User: Which surface does this minibinder cover on its target, a bacterial KilA-N DNA-binding domain protein?

Target: MDEIIPVENITSLIYQIRGYKVMLDKDLAELYGVETKRLKEQVRRNMERFPEDFMFELSQDEHENLRSQFATSSWGGTRYVPMAFTEHGVLMLSSVLKSDKAIQVNIQIMRAFTRLRQLVLDSS

Starting binder: MSYLEIFGSKEADRQYSIKMEKLAIAFYTEHLKKYEAKGTEDAKKTAKALRDGIAYFKRELAELQQ

The two are predicted to dock like this:
């Protein structure tokens, strides 16, 4: 049970939407090893902790645009509305997901955000 | 918003990064206190992951502040 997720694999799941670097609910749920519905339920039960600069729901147009850019046909059906989580939102997830695995995975996700910023800062 | 597209706000991006590293350290330090108090073998494993993560974020913070 001691799988360590490589940071490089996580950075490929970071998108830029509305000027934020974000991860999507389905990808986060998969990394945490939980159902997407369960993750979304925990967020909705704690909505006061997720202002718009922590988490936002994609518009239908944003969802369709993202699907066409990345050619993924497996992002749920046409009624799926992804939640997008910024760095702050991902950090806040560590306080609402109460499993030891979720905390360990959350740390690796935050490392991925840090790594991405460092690469951008170093390349300029 | 990409770092390369924010010309003249390179310092703002650096300050944002500093803020995020500090927040991560604070959040995970609080979690660490809870897990160190539990004493179970599962909690010790999580505490180790937290200590390693905190150390990583502290190194990144130090580089940003040079």
């Amino acid at each position: 049970m001691d799988e360590i997720i490589p940071v490089e694999n996580i950075t490929s799941l970071i998108y830029q939407i509305r000027g934020y670097k974000v991860m999507l609910d389905k990808d986060l749920a998969e990394l945490y090893g939980v159902e997407t519905k369960r993750l979304k339920e925990q967020v909705r039960r704690n909505m006061e902790r997720f202002p718009e600069d922590f988490m936002f729901e994609l518009s239908q147009d944003e969802h369709e645009n993202l699907r066409s850019q990345f050619a993924t046909s497996s992002w749920g059906g046409t009624r799926y509305v992804p939640m997008a989580f910024t760095e702050h939102g991902v950090l806040m997830l560590s306080s609402v997901l109460k499993s030891d695995k979720a905390i360990q995975v959350n740390i690796q996700i935050m490392r991925a955000f840090t790594r991405l910023r460092q690469l951008v800062l170093d390349s300029s | 918003m990409s770092y390369l597209e924010i010309f003249g706000s390179k310092e703002a991006d650096r300050q944002y990064s500093i803020k995020m590293e500090k927040l991560a350290i604070a959040f995970y330090t609080e979690h660490l206190k809870k897990y160190e108090a539990k004493g179970t073998e599962d909690a010790k494993k999580t505490a180790k992951a937290l200590r390693d993560g905190i150390a990583y974020f502290k190194r990144e913070l130090a580089e940003l502040q040079q």

Expert: It covers a mostly helical surface, where target L91, I103, I107 and M110 form a hydrophobic strip, with E87 and R117 toward one end and D100 toward the other. The 66-residue binder lays its second and third helices against it. All structures and outcomes here come from computation, not from measurement. Each round is compared with the reference, the best design so far.

User: What happens in the first round, with binder mutations F27→L and E63→R?

Expert: F27, in helix 2, rests against target L91 and M92, while E63, in helix 3, has no lasting contact. The pair is predicted to be deleterious. The variant cannot be placed reliably, so contacts offer no explanation, and neither mutation can be singled out.

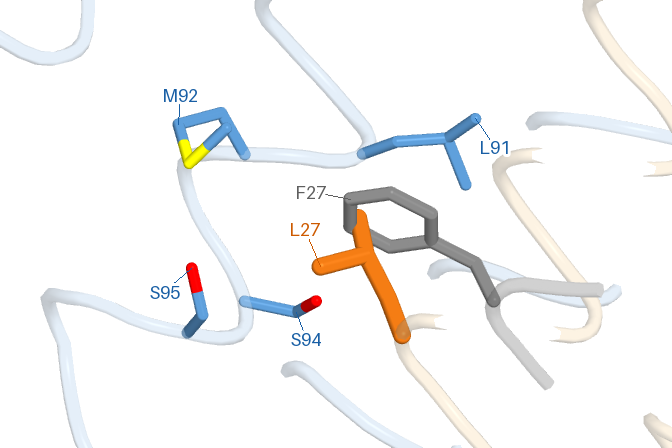
F27→L is shown by target L91 and M92, with the old side chain gray, the new one orange and target residues blue. Only one of the repeated predictions is pictured each time, with dashes for its possible hydrogen bonds; the text follows the consensus of the predictions, so the two can differ.

User: What about S17→D with H31→Q?

Expert: Both sit in helix 2, where S17 hydrogen-bonds to target R117 and H31 to target S94. Predicted binding is much weaker. No dependable pose emerges, and disrupting either bond could be responsible.

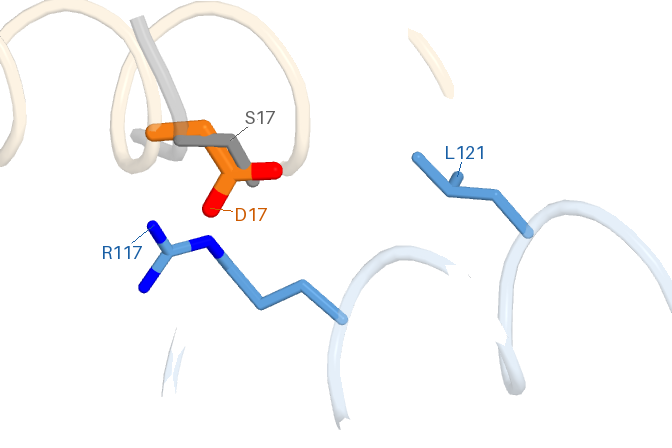
S17→D is shown beside target R117 and L121.

User: And S17→D with M1→Q?

Expert: S17 leans on and bonds to target R117, whereas the terminal M1 has no steady partner. This variant is expected to be a much weaker binder. Its placement is uncertain, but the shared S17→D is now the likely cause, even though aspartate might seem a natural partner for arginine.

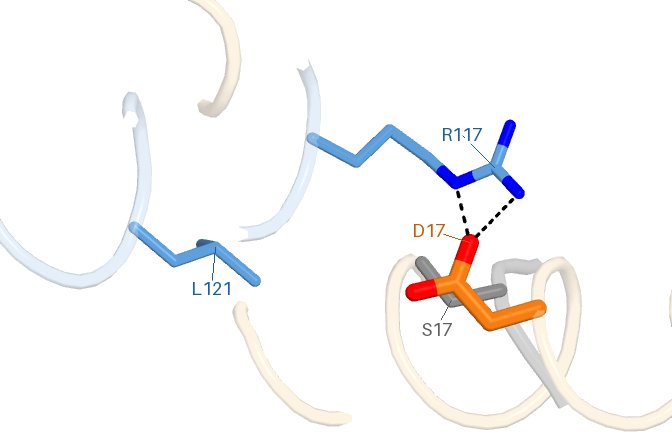
Target R117 and L121 appear with S17→D.

User: What does F27→V do alone?

Expert: It replaces the ring lying against target L91 and M92. The mutation is predicted to be strongly beneficial, and this variant becomes the reference. V27 still touches target L91, and binder L23 now reaches it too. A compact, branched side chain may let the helix settle better than phenylalanine does; leucine is longer, and appears only alongside another mutation.

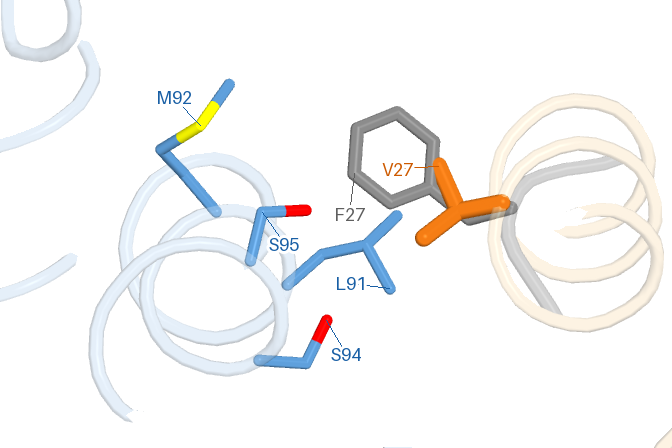
F27→V is shown near target L91, M92, S94 and S95.

User: How about F57→V?

Expert: F57, in helix 3, nestles against target M110 and R111. Predicted binding is far weaker. There is no trustworthy pose, but valine is probably too short to fill the ring's space.

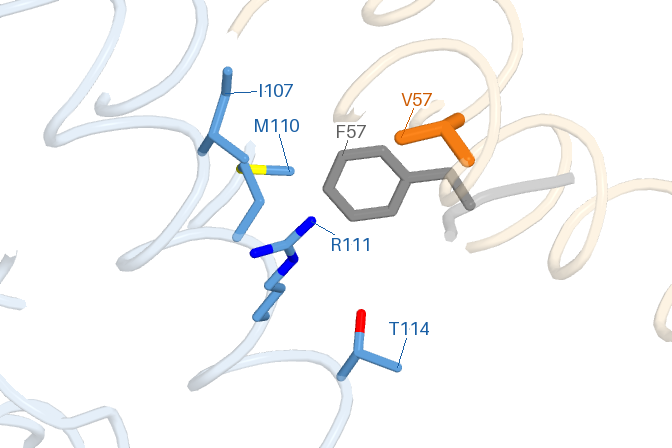
F57→V appears with target I107, M110, R111 and T114.

User: What follows from Y35→F?

Expert: Y35, in helix 2, hydrogen-bonds to target D100 and the backbone of target K98, and lies against target D100 and I103. Removing its hydroxyl is predicted to be deleterious. F35 touches target D100, I103 and Q104, but the binder shifts. Despite gains such as a salt bridge from binder K38 to target D100, binder S17 and E21 lose their hydrogen bonds to target R117 and T114. The hydroxyl may anchor this end of the helix.

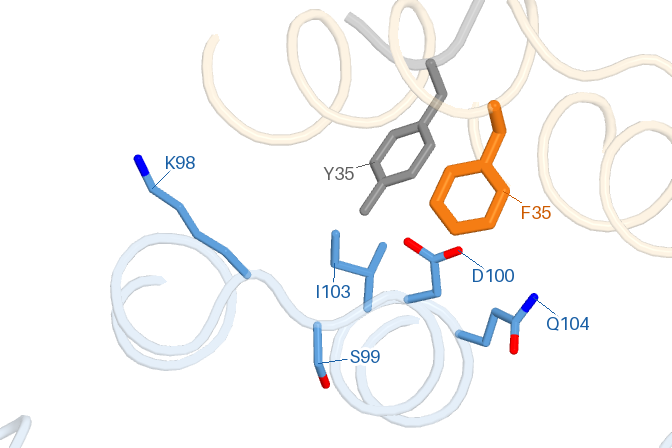
Y35→F is shown among target K98, D100, I103 and Q104.

User: And L23→Y?

Expert: L23, in helix 2, contacts target L91. A much weaker binder is expected. Y23 lies against target H88 instead, suggesting that the larger ring cannot occupy leucine's hydrophobic niche.

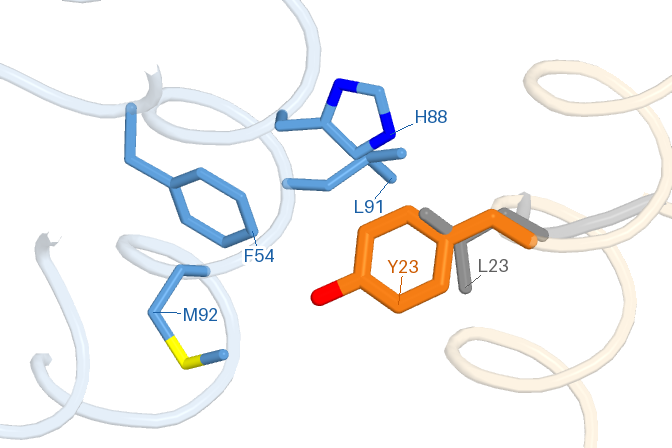
L23→Y appears beside target F54, H88, L91 and M92.

User: What if K34→E accompanies Y35→F?

Expert: K34, in helix 2, has no stable contact, while Y35 bonds to target K98 and D100. Predicted binding is much stronger, and both mutations enter the reference. E34 forms a salt bridge with target K98, F35 stays against target D100 and I103, and binder A43 and T46 gain contacts with target D100. Since Y35→F alone is unfavorable, the bridge plausibly supplies an anchor in place of the hydroxyl. Whether F35 itself helps here is unresolved.

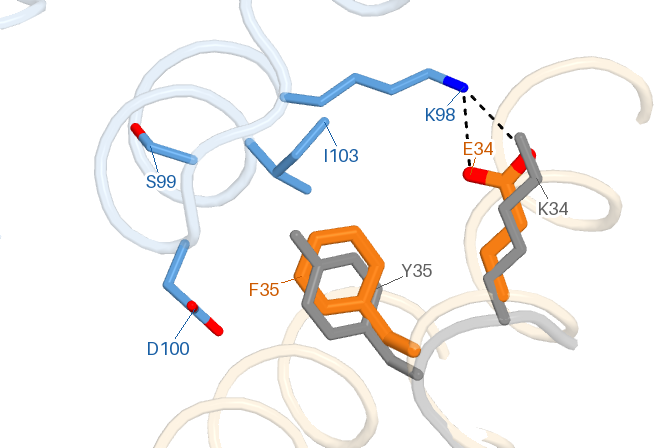
Y35→F and K34→E are shown with target K98, D100 and I103.

User: How do Y3→L and Y16→R fare?

Expert: Y3, in helix 1, has no regular partner in this reference; Y16, in helix 2, rests on target H88 and R117. Together they are predicted to be strongly deleterious. Neither new residue holds a contact, and binder H31 loses its bond to the backbone of target S94, although binder M20 gains packing. Trading a ring for a positive charge near target R117 is the likelier cause.

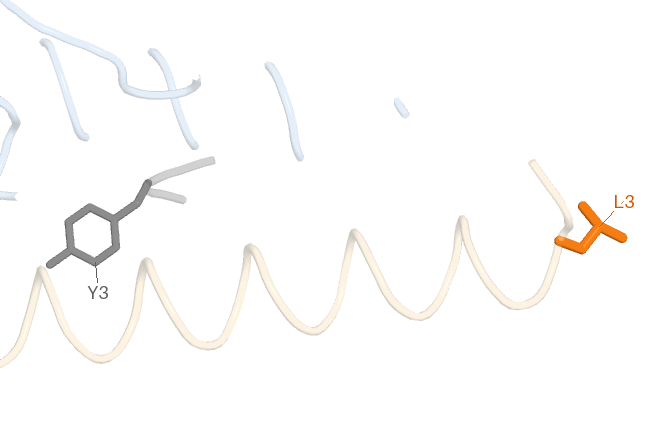
Y3→L is shown with the old binder overlaid on the new pose and no target residue near enough to draw.

User: What about E34→A with F35→L?

Expert: E34 pairs with target K98, and F35 covers target D100 and I103. The variant is expected to bind far more weakly. Its pose is unresolved, but alanine cannot form the salt bridge, and leucine may cover the patch less well.

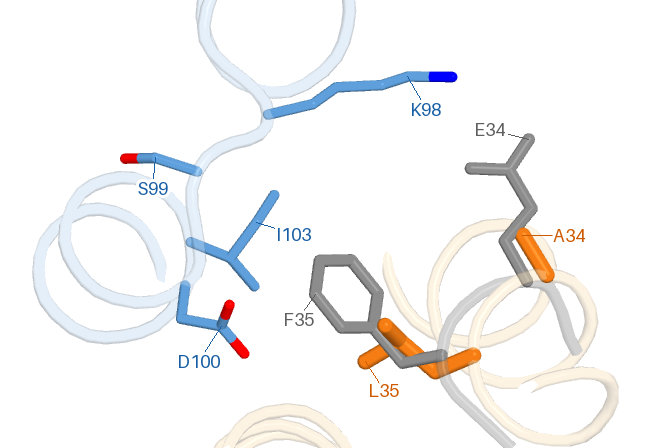
F35→L and E34→A are overlaid on the earlier pose, near target K98, D100 and I103.

User: And S17→E with K38→Q?

Expert: S17 bonds to target R117, while K38, in helix 2, only grazes target K98. Predicted binding is much weaker. No reliable arrangement appears. Every variant with an acid at binder position 17 has now fared badly, hinting that the site needs something small and uncharged, though none isolates that change.

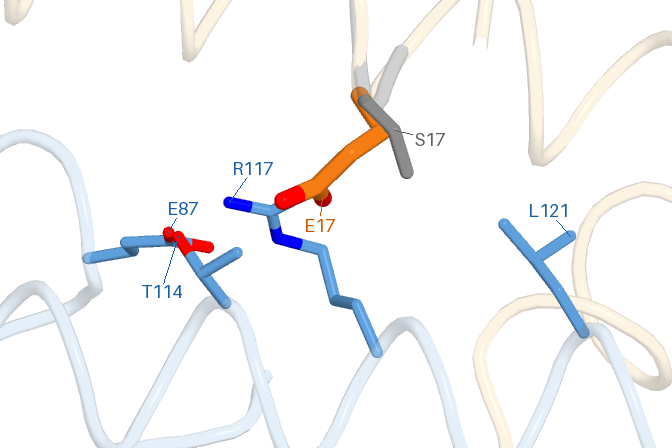
S17→E is overlaid on the earlier pose, near target E87, T114, R117 and L121.

User: What do M1→Q and Y3→M do?

Expert: Neither original residue consistently touches the target in this reference. The pair is predicted to be neutral and is not carried forward. The replacements make no steady contact either, which probably explains the indifference.

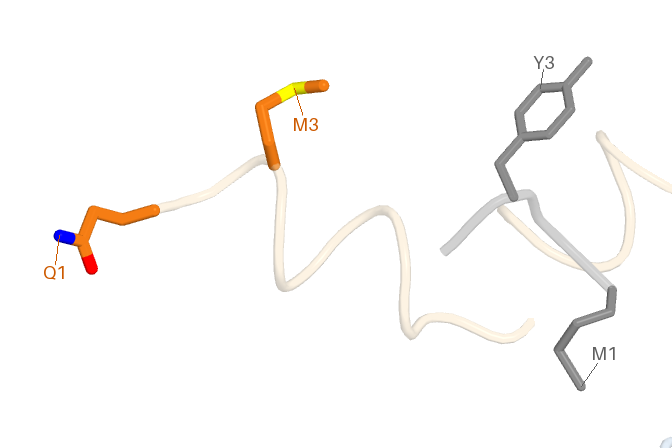
Y3→M and M1→Q are shown with the old binder overlaid on the new pose and no target residue within drawing range.

User: How about Y28→Q with F35→L?

Expert: Y28, in helix 2, lies against target L91 and I107 and hydrogen-bonds to the side chain and backbone of target N106. F35 covers target D100 and I103. The combination is predicted to be highly deleterious. Without a credible pose, lost aromatic packing at either site is only an inference.

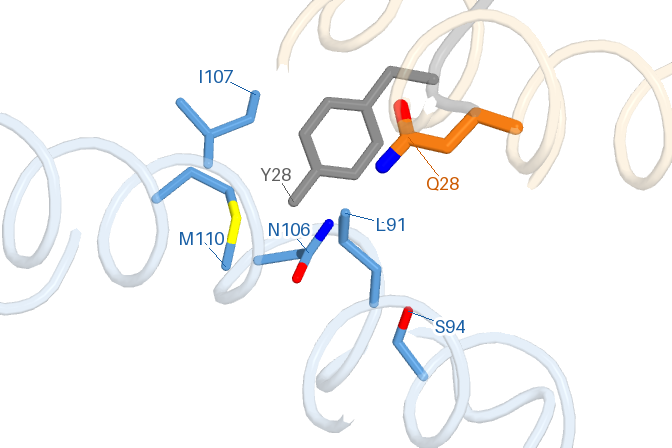
Y28→Q appears among target L91, N106, I107 and M110.

User: What happens with K10→N and E21→P?

Expert: Both are in helix 2. K10 bonds to target S124, while E21 hydrogen-bonds to target T114 and forms a salt bridge with target R117. This is expected to be a far weaker binder. N10 has no lasting contact, and P21 merely brushes target R117. Both losses may matter, and proline may also strain the helix.

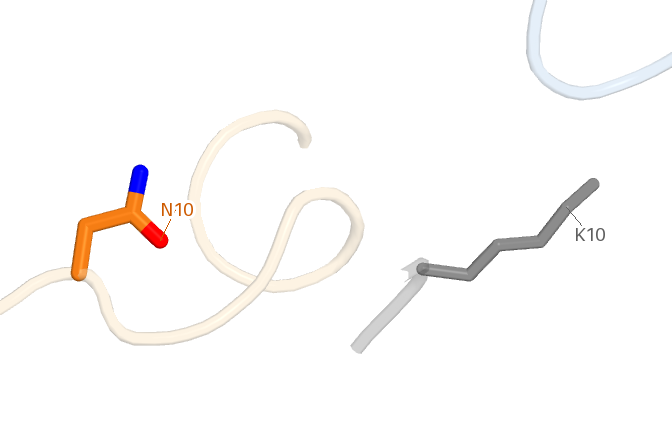
K10→N is shown with the old binder overlaid on the new pose and no target residue close enough to include.

User: And V27→F with H31→D?

Expert: V27 touches target L91; H31 bonds to target S94 and rests against target I103. Predicted binding is weaker. F27 reaches target L91 and M92, but D31 scarcely meets target S94 and I103. Phenylalanine already ranks below valine at this position, and the short aspartate may add a cost.

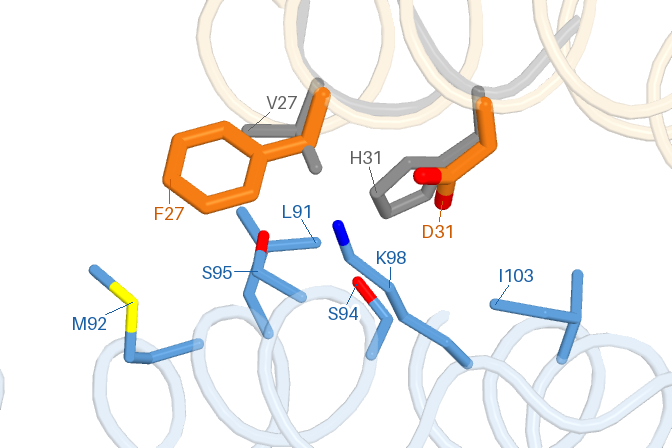
H31→D and V27→F are shown with target L91, M92, S94 and I103.

User: What does Y28→E do?

Expert: It removes the ring that contacts target L91 and I107 and bonds to target N106. The mutation is predicted to be severely deleterious. The binder has no convincing placement, but a charge probably suits this hydrophobic patch poorly, and glutamate, like glutamine, lacks the ring's broad surface.

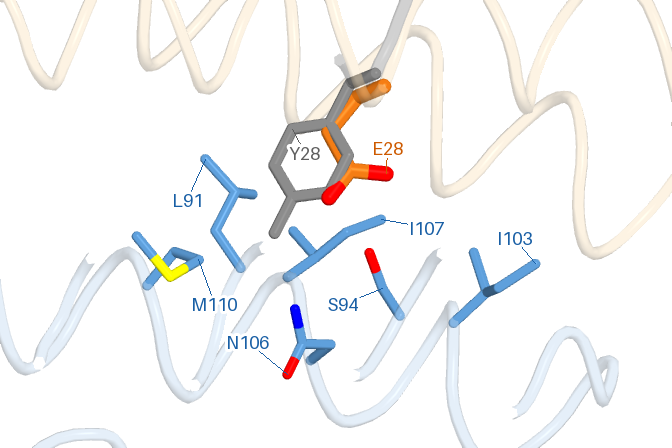
Y28→E appears with target L91, I103, N106 and I107.

User: What about D13→L with E63→K?

Expert: D13, in helix 2, just skims target L121, and E63 has no steady partner. The pair is predicted to be beneficial, and both join the reference. L13 settles against target R117, V120 and L121, while K63 remains free. Binder M1, Y3 and I6 also gain contacts with target K21, L116 and G19, respectively. Leucine's hydrophobic fit is the likeliest reason, though no variant separates the mutations.

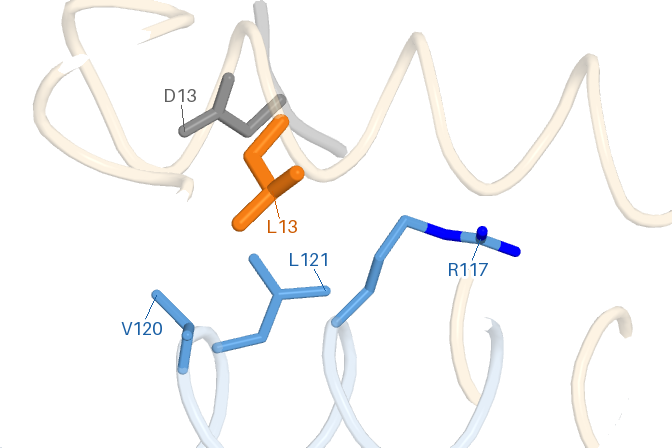
D13→L is shown beside target R117, V120 and L121.

User: And E21→H with Y56→W?

Expert: E21 engages target T114 and R117, while Y56, in helix 3, lies on target R111 and T114. Predicted binding is essentially unchanged, so the reference stays. H21 keeps only glancing contact, and binder E60 leaves target T114, but W56 extends to target R115 and binder S17 presses against target R117. Added packing may offset the lost polar bonds.

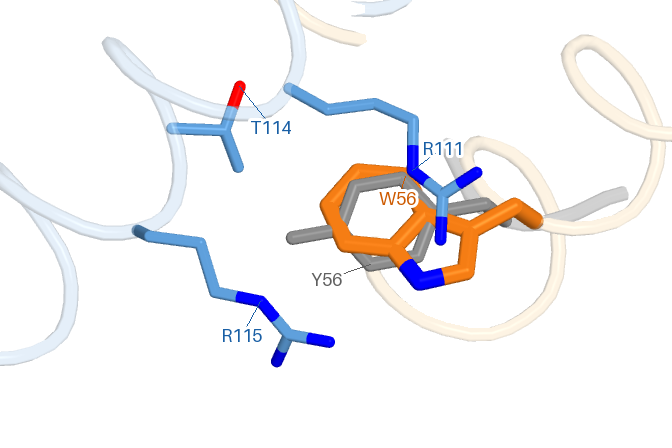
Y56→W appears with target R111, T114 and R115.

User: Which design ranks highest, and what does this target want from a binder?

Expert: The best carries D13→L, F27→V, K34→E, Y35→F and E63→K. Its interface is modelled with confidence, and predicted binding is much stronger than at the start.

Best design: MSYLEIFGSKEALRQYSIKMEKLAIAVYTEHLKEFEAKGTEDAKKTAKALRDGIAYFKRELAKLQQ

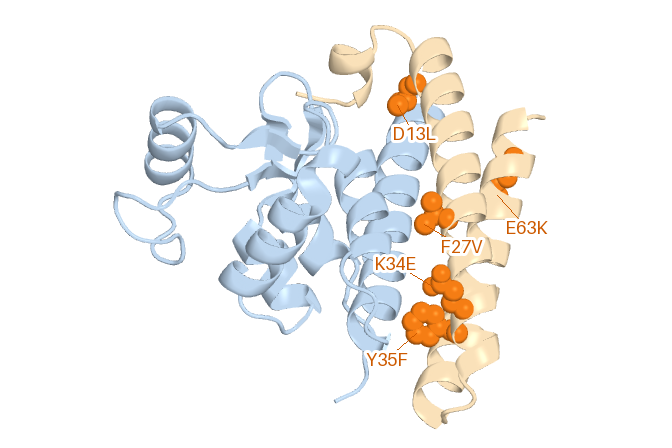
The whole complex is shown with the target pale blue, the binder pale orange and side chains differing from the start as orange spheres.

The predictions favor a closely fitted hydrophobic center: binder L23 and a compact V27 on target L91, aromatic Y28 by target I107 and N106, and F57 on target M110 and R111. Toward one end, they favor acidic E34 facing target K98, with F35 alongside, and probably H31 bonding to target S94. Toward the other, where the evidence comes from paired mutations, they favor hydrophobic L13, aromatic Y16 and small S17 around target R117.

On the binder, they argue against large rings at positions 23 and 27, losing the rings at 28 and 57, and removing the hydroxyl at 35 without E34. Less directly, they disfavor acids at 17, arginine at 16, proline at 21 and leucine at 35.